# Nanobody swaps against TsaE

The target was the tRNA threonylcarbamoyladenosine biosynthesis protein TsaE from Bacteroidota.

Target sequence: MTENNFSQKITTLKGLEKAAKQLIDWFPDQRVFAFYGKMGAGKTTFIQAVCRILGTPDNVTSPTFALINEYKTETGNSIFHFDFYRIKDMEEAFDLGYEDYFYSGQHCLIEWPEKIEPLLPPKYVEVKIEVGKDEERFLSAKLV

Starting nanobody and first reference, numbered sequentially along the chain: EVQLVESGGGLVQAGGSLRLSCVASGIIDEDNPSAWYRQPPGNERDWVATIYKDRTRYADSVKGRFTVSRDNAKNTLYLQMNSLEPEDTATYYCWDQSRRIWGQGTLVTVSS

In silico complex, binder last:
Amino acid sequence: MTENNFSQKITTLKGLEKAAKQLIDWFPDQRVFAFYGKMGAGKTTFIQAVCRILGTPDNVTSPTFALINEYKTETGNSIFHFDFYRIKDMEEAFDLGYEDYFYSGQHCLIEWPEKIEPLLPPKYVEVKIEVGKDEERFLSAKLV
Amino acid sequence: EVQLVESGGGLVQAGGSLRLSCVASGIIDEDNPSAWYRQPPGNERDWVATIYKDRTRYADSVKGRFTVSRDNAKNTLYLQMNSLEPEDTATYYCWDQSRRIWGQGTLVTVSS
Repeated sequence: MTENNFSQKITTLKGLEKAAKQLIDWFPDQRVFAFYGKMGAGKTTFIQAVCRILGTPDNVTSPTFALINEYKTETGNSIFHFDFYRIKDMEEAFDLGYEDYFYSGQHCLIEWPEKIEPLLPPKYVEVKIEVGKDEERFLSAKLV
Repeated sequence: EVQLVESGGGLVQAGGSLRLSCVASGIIDEDNPSAWYRQPPGNERDWVATIYKDRTRYADSVKGRFTVSRDNAKNTLYLQMNSLEPEDTATYYCWDQSRRIWGQGTLVTVSS
């Protein structure tokens, strides 16, 4: 069985929105997306585009000390946005009850998933964002 | 090559108990989360419980009835299932997170 793979080159803001739509359309039955990339690769900017594709209003709140933000879509569904950059240890994610989110059936968009790699579900979309020449971005994704 | 083998399934009356075991052919590291999943007939595989070090988490449908534990000396993960209900009927699988492998499954049937 061939792995479901996806890749796109992003050079403009318009291309960012297009790539976000293509990612969601490529994995229509998937809900958990883990975003890998260096600091400054554009993970959060891309996630904002994904949230817009999924129907989130412009009113997006930033986390304060929480590891999770929740956004509501126009249809009443939730999007859970995780940023594990500042997590102290994996026990903190475990005690937060990450399973309640990953198995909710709602979209989960995860930044810095390598901080909690052993807690990722058996199946998820691995999304990698790489910086190329002239600030170009290369997006690739596969189902794990 | 590591394998996971579940056992302890069977037919049990509602209200009864079963203890499932999952034996790994390799070393179980307590820094590696271990989990139980179940697949009811005709349905997708659902998360049941996870153990990581001395911490446990449970799906709402099994809280208070099921207990996950492990014996590192025996490379064995356990699931104690009490107050079983017909809705608990499923094939139960253990999952090794770091190796990302499944066991073969053990069938639990709860009759009314």

All structures and outcomes here were computed, and none came from an assay.

## T56R

In the prediction, T56R left the binder about as sticky toward the target as before. The CDR2 threonine only grazed the target's F94, and arginine did the same. The longer, charged side chain found no partner despite the acidic target residues in this region, so the swap was not kept.

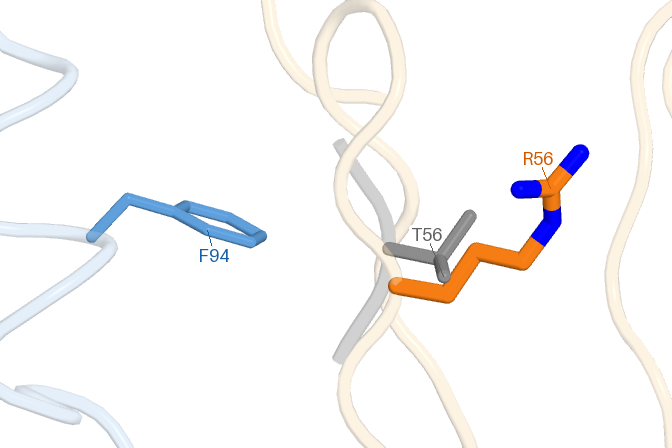
T56R beside the target's F94, with the old side chain in gray, the new one in orange and target residues in blue. Here and below, any dashes link polar atoms that lie close in one sampled model; some don't hold up in repeat predictions, and the text doesn't count them.

## R100Q

Predicted binding after R100Q was weaker. In CDR3, R100 had hydrogen-bonded to the backbone of the target's loop residues P121 and P122 and rested against P122. Glutamine made no lasting contact, and the binder's Q97 also lost its hydrogen bond to the backbone of target P118. Arginine's length and multiple hydrogen-bond donors probably let it reach backbone carbonyls that glutamine could not. The reference kept R100.

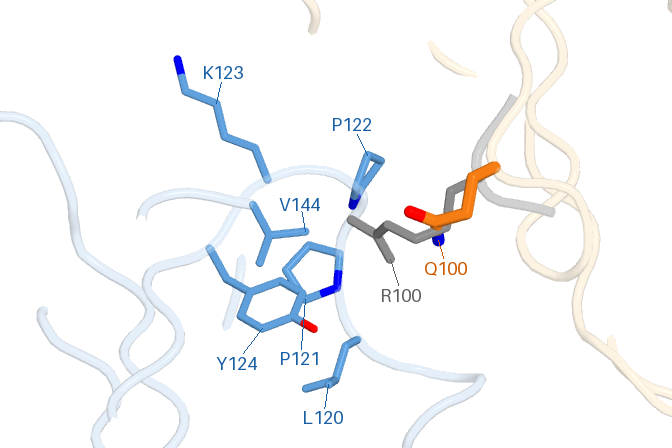
R100Q with the target's L120, P121, P122, K123, Y124 and V144.

## R55K and R57L

The binder with R55K and R57L was expected to bind less avidly than the reference. Both swaps were in CDR2. K55 preserved the arginine's contacts with the target's helical residues E91, F94 and D95, including the salt bridge to D95. L57 still lay against target F94 and G97 and now met Y98, but it gave up the salt bridges to E99 and D100. The binder's framework residue W47 gained a hydrogen bond to target E99.

Position 57 showed the larger change in contacts, but the decline could not be assigned to either swap alone. Neither was kept.

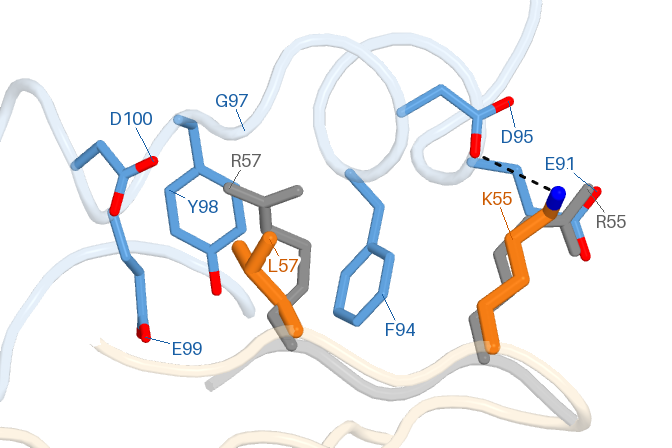
R55K and R57L with the target's E91, F94, D95, G97, Y98, E99 and D100.

## R55Y and S98T

Predicted affinity for the R55Y and S98T mutant went up. Y55 lay against the target's E91 and F94 without the old salt bridge to D95, and the binder's K53 stopped packing against E91. In CDR3, neither serine nor threonine at position 98 held a consistent contact.

A broad aromatic ring may have covered the target's F94 better than a flexible arginine did. That reading is plausible, but the two swaps were never separated, and an indirect effect of T98 remained possible. Both entered the new reference.

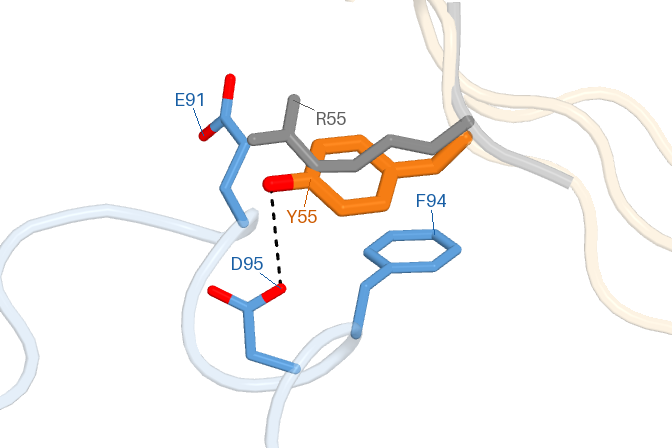
R55Y with the target's E91, F94 and D95.

## R100Y

The R100Y mutant was compared with the new reference, and its predicted binding was judged worse. R100 had been hydrogen-bonding to the backbone of the target's P122, whereas tyrosine only brushed target E117. As with glutamine, being able to donate a hydrogen bond was apparently not enough without the right reach and geometry. The swap was dropped.

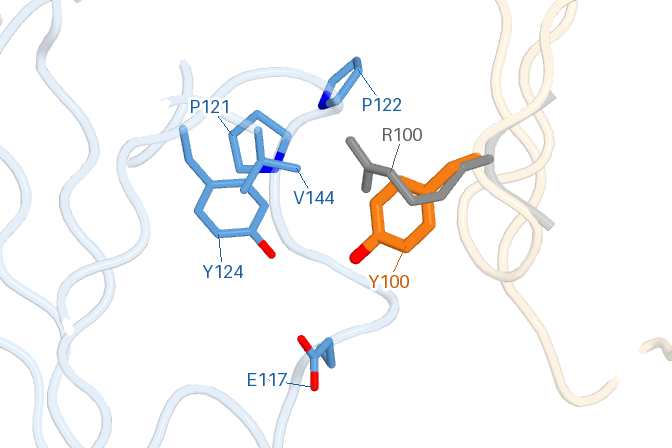
R100Y with the target's E117, P121, P122, Y124 and V144.

## R57V

When R57V was introduced into the reference, modelled binding improved. The CDR2 arginine had formed a salt bridge with the target's E99 and a hydrogen bond to the backbone of F94, while packing against both residues. Valine kept only the packing.

Exposed salt bridges often contribute little, because the charges must shed water and a long side chain must be held still. Compact valine may have covered this patch at lower cost. The result also suggested that losing this arginine did not by itself explain the R55K and R57L decline, where leucine's shape or the different residue at 55 could have mattered. V57 joined the reference.

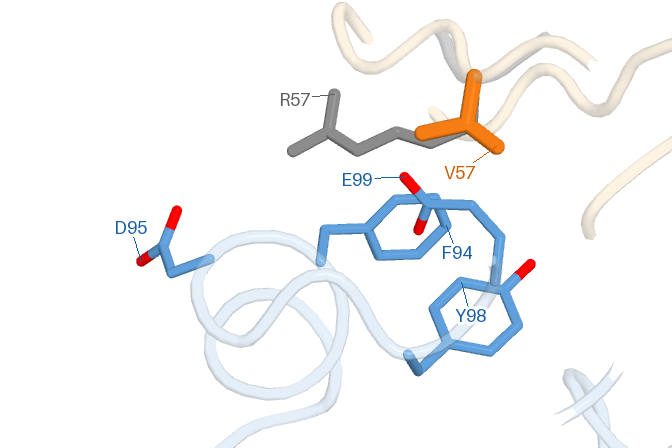
R57V with the target's F94, D95, Y98 and E99.

## Y52M and R100Y

Together, Y52M and R100Y made the binder far less sticky in the prediction. In the reference, Y52 of CDR2 lay across the target's M90, E91 and F94, and R100 bonded to the backbone of target P122. The mutant could not be placed on the target with confidence, so its contacts could not be read. R100Y alone had been less damaging on an earlier reference, which hinted that losing the ring at 52 added to the harm. Both swaps were discarded.

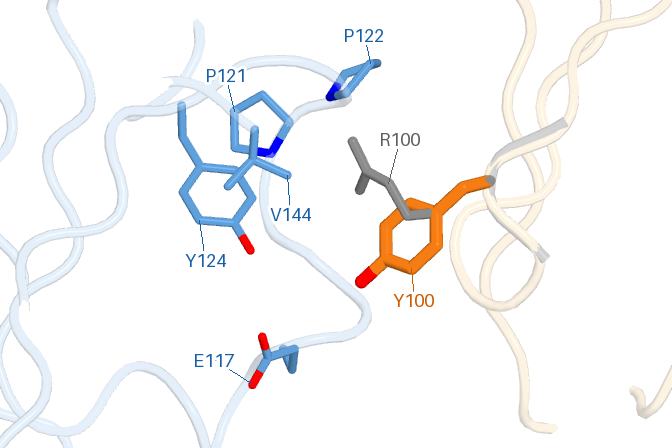
R100Y with the target's E117, P121, P122, Y124 and V144, with the mutant laid onto the earlier design's pose.

## T50S and W95M

Computed binding after T50S and W95M was weaker. In CDR2, T50 had lightly touched the target's Y98, and serine just reached E99 instead. In CDR3, methionine rested on target P122 as tryptophan had.

Elsewhere, the binder's K53 packed against target E91, Y55 met D95, and R100 gained a hydrogen bond to the backbone of L120. Binder D60 also no longer sat close to the like charge of target D100. These changes looked favorable and did not explain the decline. The reference was unchanged.

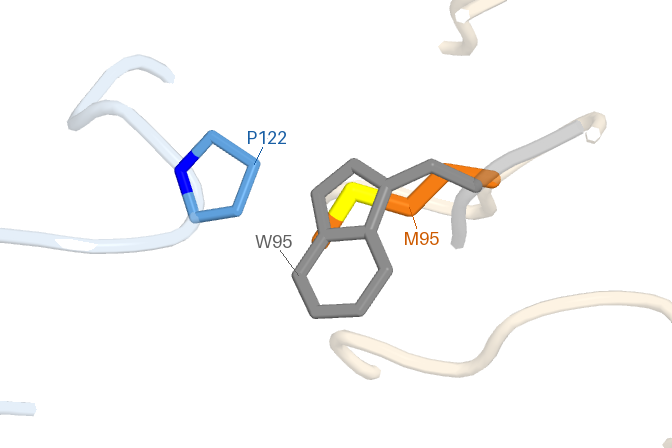
W95M with the target's P122.

## Y55V

The binder with Y55V was predicted to bind much less avidly than the reference. Y55 had spanned the target's E91 and F94, while valine reached only F94. Arginine and lysine had also reached E91, so valine was probably too short to cover this stretch of helix. The residue that had helped at 57 did not suit a site just two positions away, and Y55 stayed.

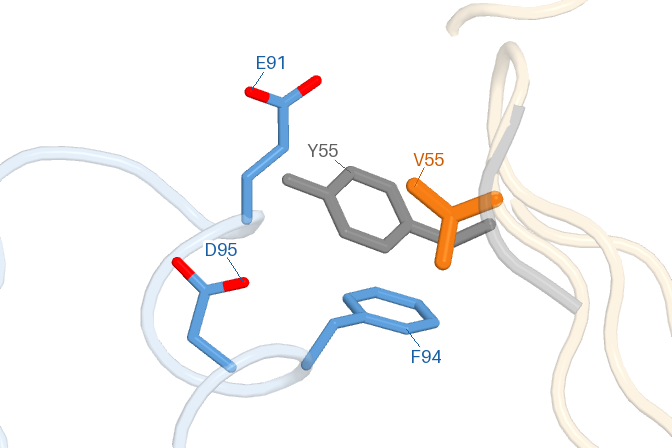
Y55V with the target's E91, F94 and D95.

## P33Y

Predicted affinity for the P33Y mutant fell sharply. The CDR1 proline had nestled against the target's M90, P118 and L119, a nonpolar cluster. Tyrosine retained P118 and L119 but lost M90. The larger ring may have fitted poorly, or the loop may have depended on proline's rigid backbone. P33 was retained.

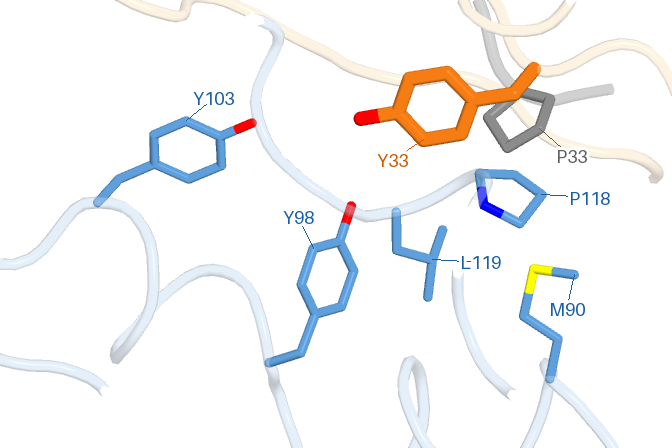
P33Y with the target's M90, Y98, Y103, P118 and L119.

## Y52K

Set against the reference, the Y52K mutant was judged far worse in predicted binding. Tyrosine had covered the target's M90, E91 and F94, and with lysine no reliable binding pose emerged. Although a positive charge might have paired with E91, this single swap suggested that the flat ring against M90 and F94 mattered more. It was not kept.

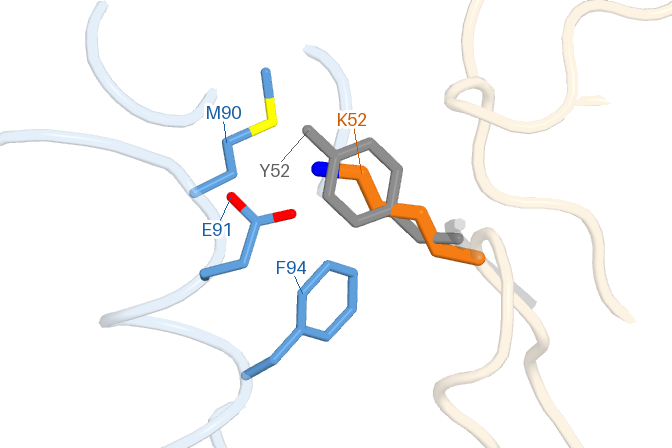
Y52K with the target's M90, E91 and F94.

## P33Y and Y52K

When P33Y and Y52K were introduced together, modelled binding declined steeply. Both original residues had touched the target's M90, with P33 extending to P118 and L119, and Y52 to E91 and F94. The mutant's position on the target was too uncertain to give contacts. Each swap had been very damaging alone, and neither rescued the other, so the reference stood.

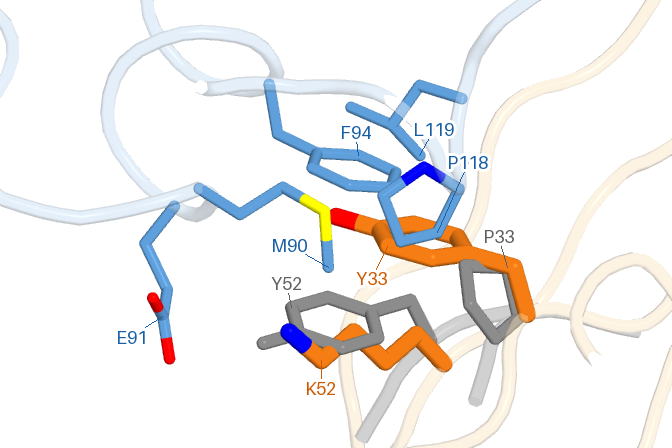
P33Y and Y52K with the target's M90, E91, F94, P118 and L119, with the mutant laid onto the earlier design's pose.

## R100D

R100D rendered the binder far less sticky toward the target in the model. The hydrogen bond to the backbone of target P122 disappeared, and aspartate found no stable partner. The binder's E44 gained a salt bridge to target K123, and Q97 gained a hydrogen bond to the backbone of target E117, but these did not compensate.

Aspartate is short, negative and unable to donate a side-chain hydrogen bond to a carbonyl. That probably made it an even poorer substitute than glutamine or tyrosine, and R100 again stayed.

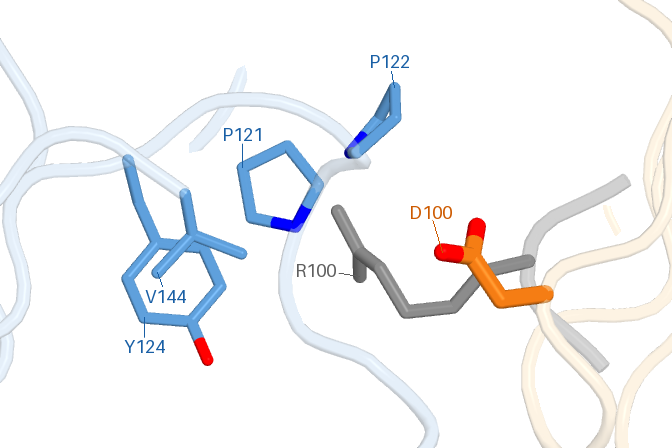
R100D with the target's P121, P122, Y124 and V144.

## W95M

Predicted binding after W95M alone was stronger. Methionine packed on the target's P122 just as tryptophan had, and the differences appeared elsewhere. The binder's T50 settled against target F94, Y52 gained a hydrogen bond to E91, and K53 packed against E91, while Q97 stopped packing on P118.

A slimmer, more flexible residue at 95 may have let CDR2 seat more closely on the target. Because W95M with T50S had fared worse against this same reference, T50S was the likely liability in that pair, perhaps through the loss of threonine's methyl group. M95 was carried forward.

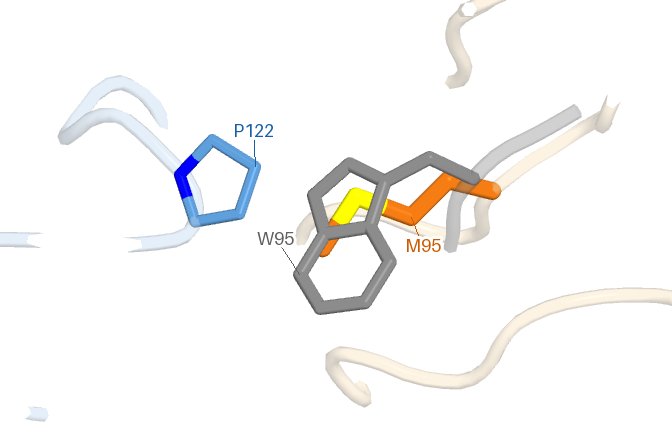
W95M with the target's P122.

## T50V and Y52T

The binder with T50V and Y52T was expected to bind far less avidly than the reference. T50 had rested on the target's F94, and Y52 had covered M90, E91 and F94 while hydrogen-bonding to E91. No trustworthy pose was found for the mutant. Every mutant lacking Y52 had ended this way, so loss of the tyrosine was a likely cause, and the effect of V50 remained unknown. Neither swap was kept.

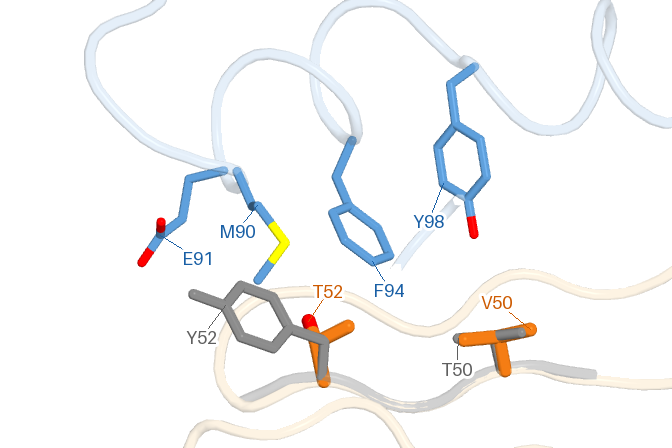
T50V and Y52T with the target's M90, E91, F94 and Y98, with the mutant laid onto the earlier design's pose.

## K53Y and T98I

Predicted affinity for the K53Y and T98I mutant dropped a long way. In CDR2, K53 had packed against the target's E91 and formed a salt bridge with it, whereas tyrosine hardly touched it. In CDR3, isoleucine turned a glancing contact with target P118 into packing. The binder also lost the T50 contact with target F94 and the Y52 hydrogen bond to E91.

Losing the charge pair may have loosened CDR2, though the bulkier I98 could also have shifted the binder. The swaps were not tested separately, and both were dropped.

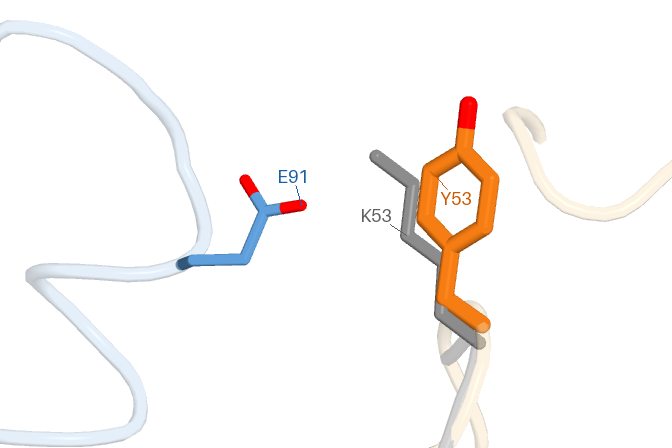
K53Y with the target's E91.

## The final design

The best design was the reference established by the single W95M mutant. It carried R55Y, R57V, W95M and S98T, had a confidently modelled interface, and was predicted to bind far better than the starting nanobody.

Final sequence: EVQLVESGGGLVQAGGSLRLSCVASGIIDEDNPSAWYRQPPGNERDWVATIYKDYTVYADSVKGRFTVSRDNAKNTLYLQMNSLEPEDTATYYCMDQTRRIWGQGTLVTVSS

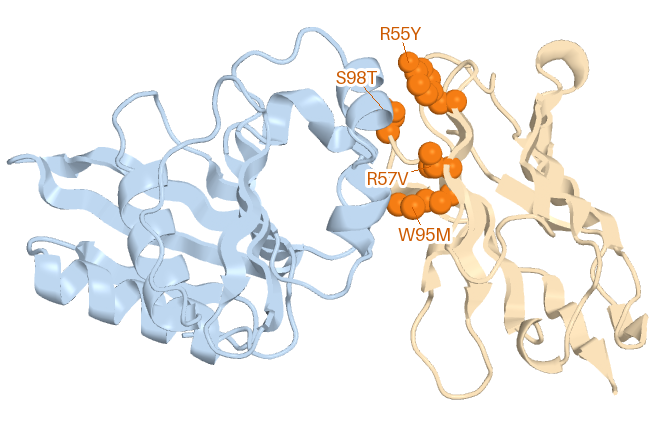
The whole final complex, with the target in pale blue, the binder in pale orange and side chains that differ from the start as orange spheres.

## What the predictions favored

On the target's helical patch at M90, E91 and F94, the predictions favored aromatic cover from the binder's Y52 and Y55. In the final model, these also hydrogen-bonded to target E91 and D95, respectively. Small side chains suited the neighboring binder positions: threonine at 50 against target F94, valine at 57 against F94 and E99, and proline at 33 against M90, P118 and L119. Binder K53 supplied a salt bridge to E91 and appeared worth keeping, although it was never changed alone.

At the target's P121 and P122 loop, the predictions favored arginine at binder position 100 for backbone hydrogen bonding, and methionine over tryptophan at 95 for packing. The binder's Q97 bonded to the target's P118 backbone, while framework residues Y37, W47 and W102 contacted target E99, Y103 and P122. Those four binder positions went untested, as did D60, which remained near the like-charged target D100.

The predictions argued against replacing binder Y52 or R100, shortening 55 to valine, putting tyrosine at 33 and, less directly, trimming 50 to serine. Positive charge was not a general advantage on this acidic surface: arginine added nothing at 56, and valine outperformed it at 57.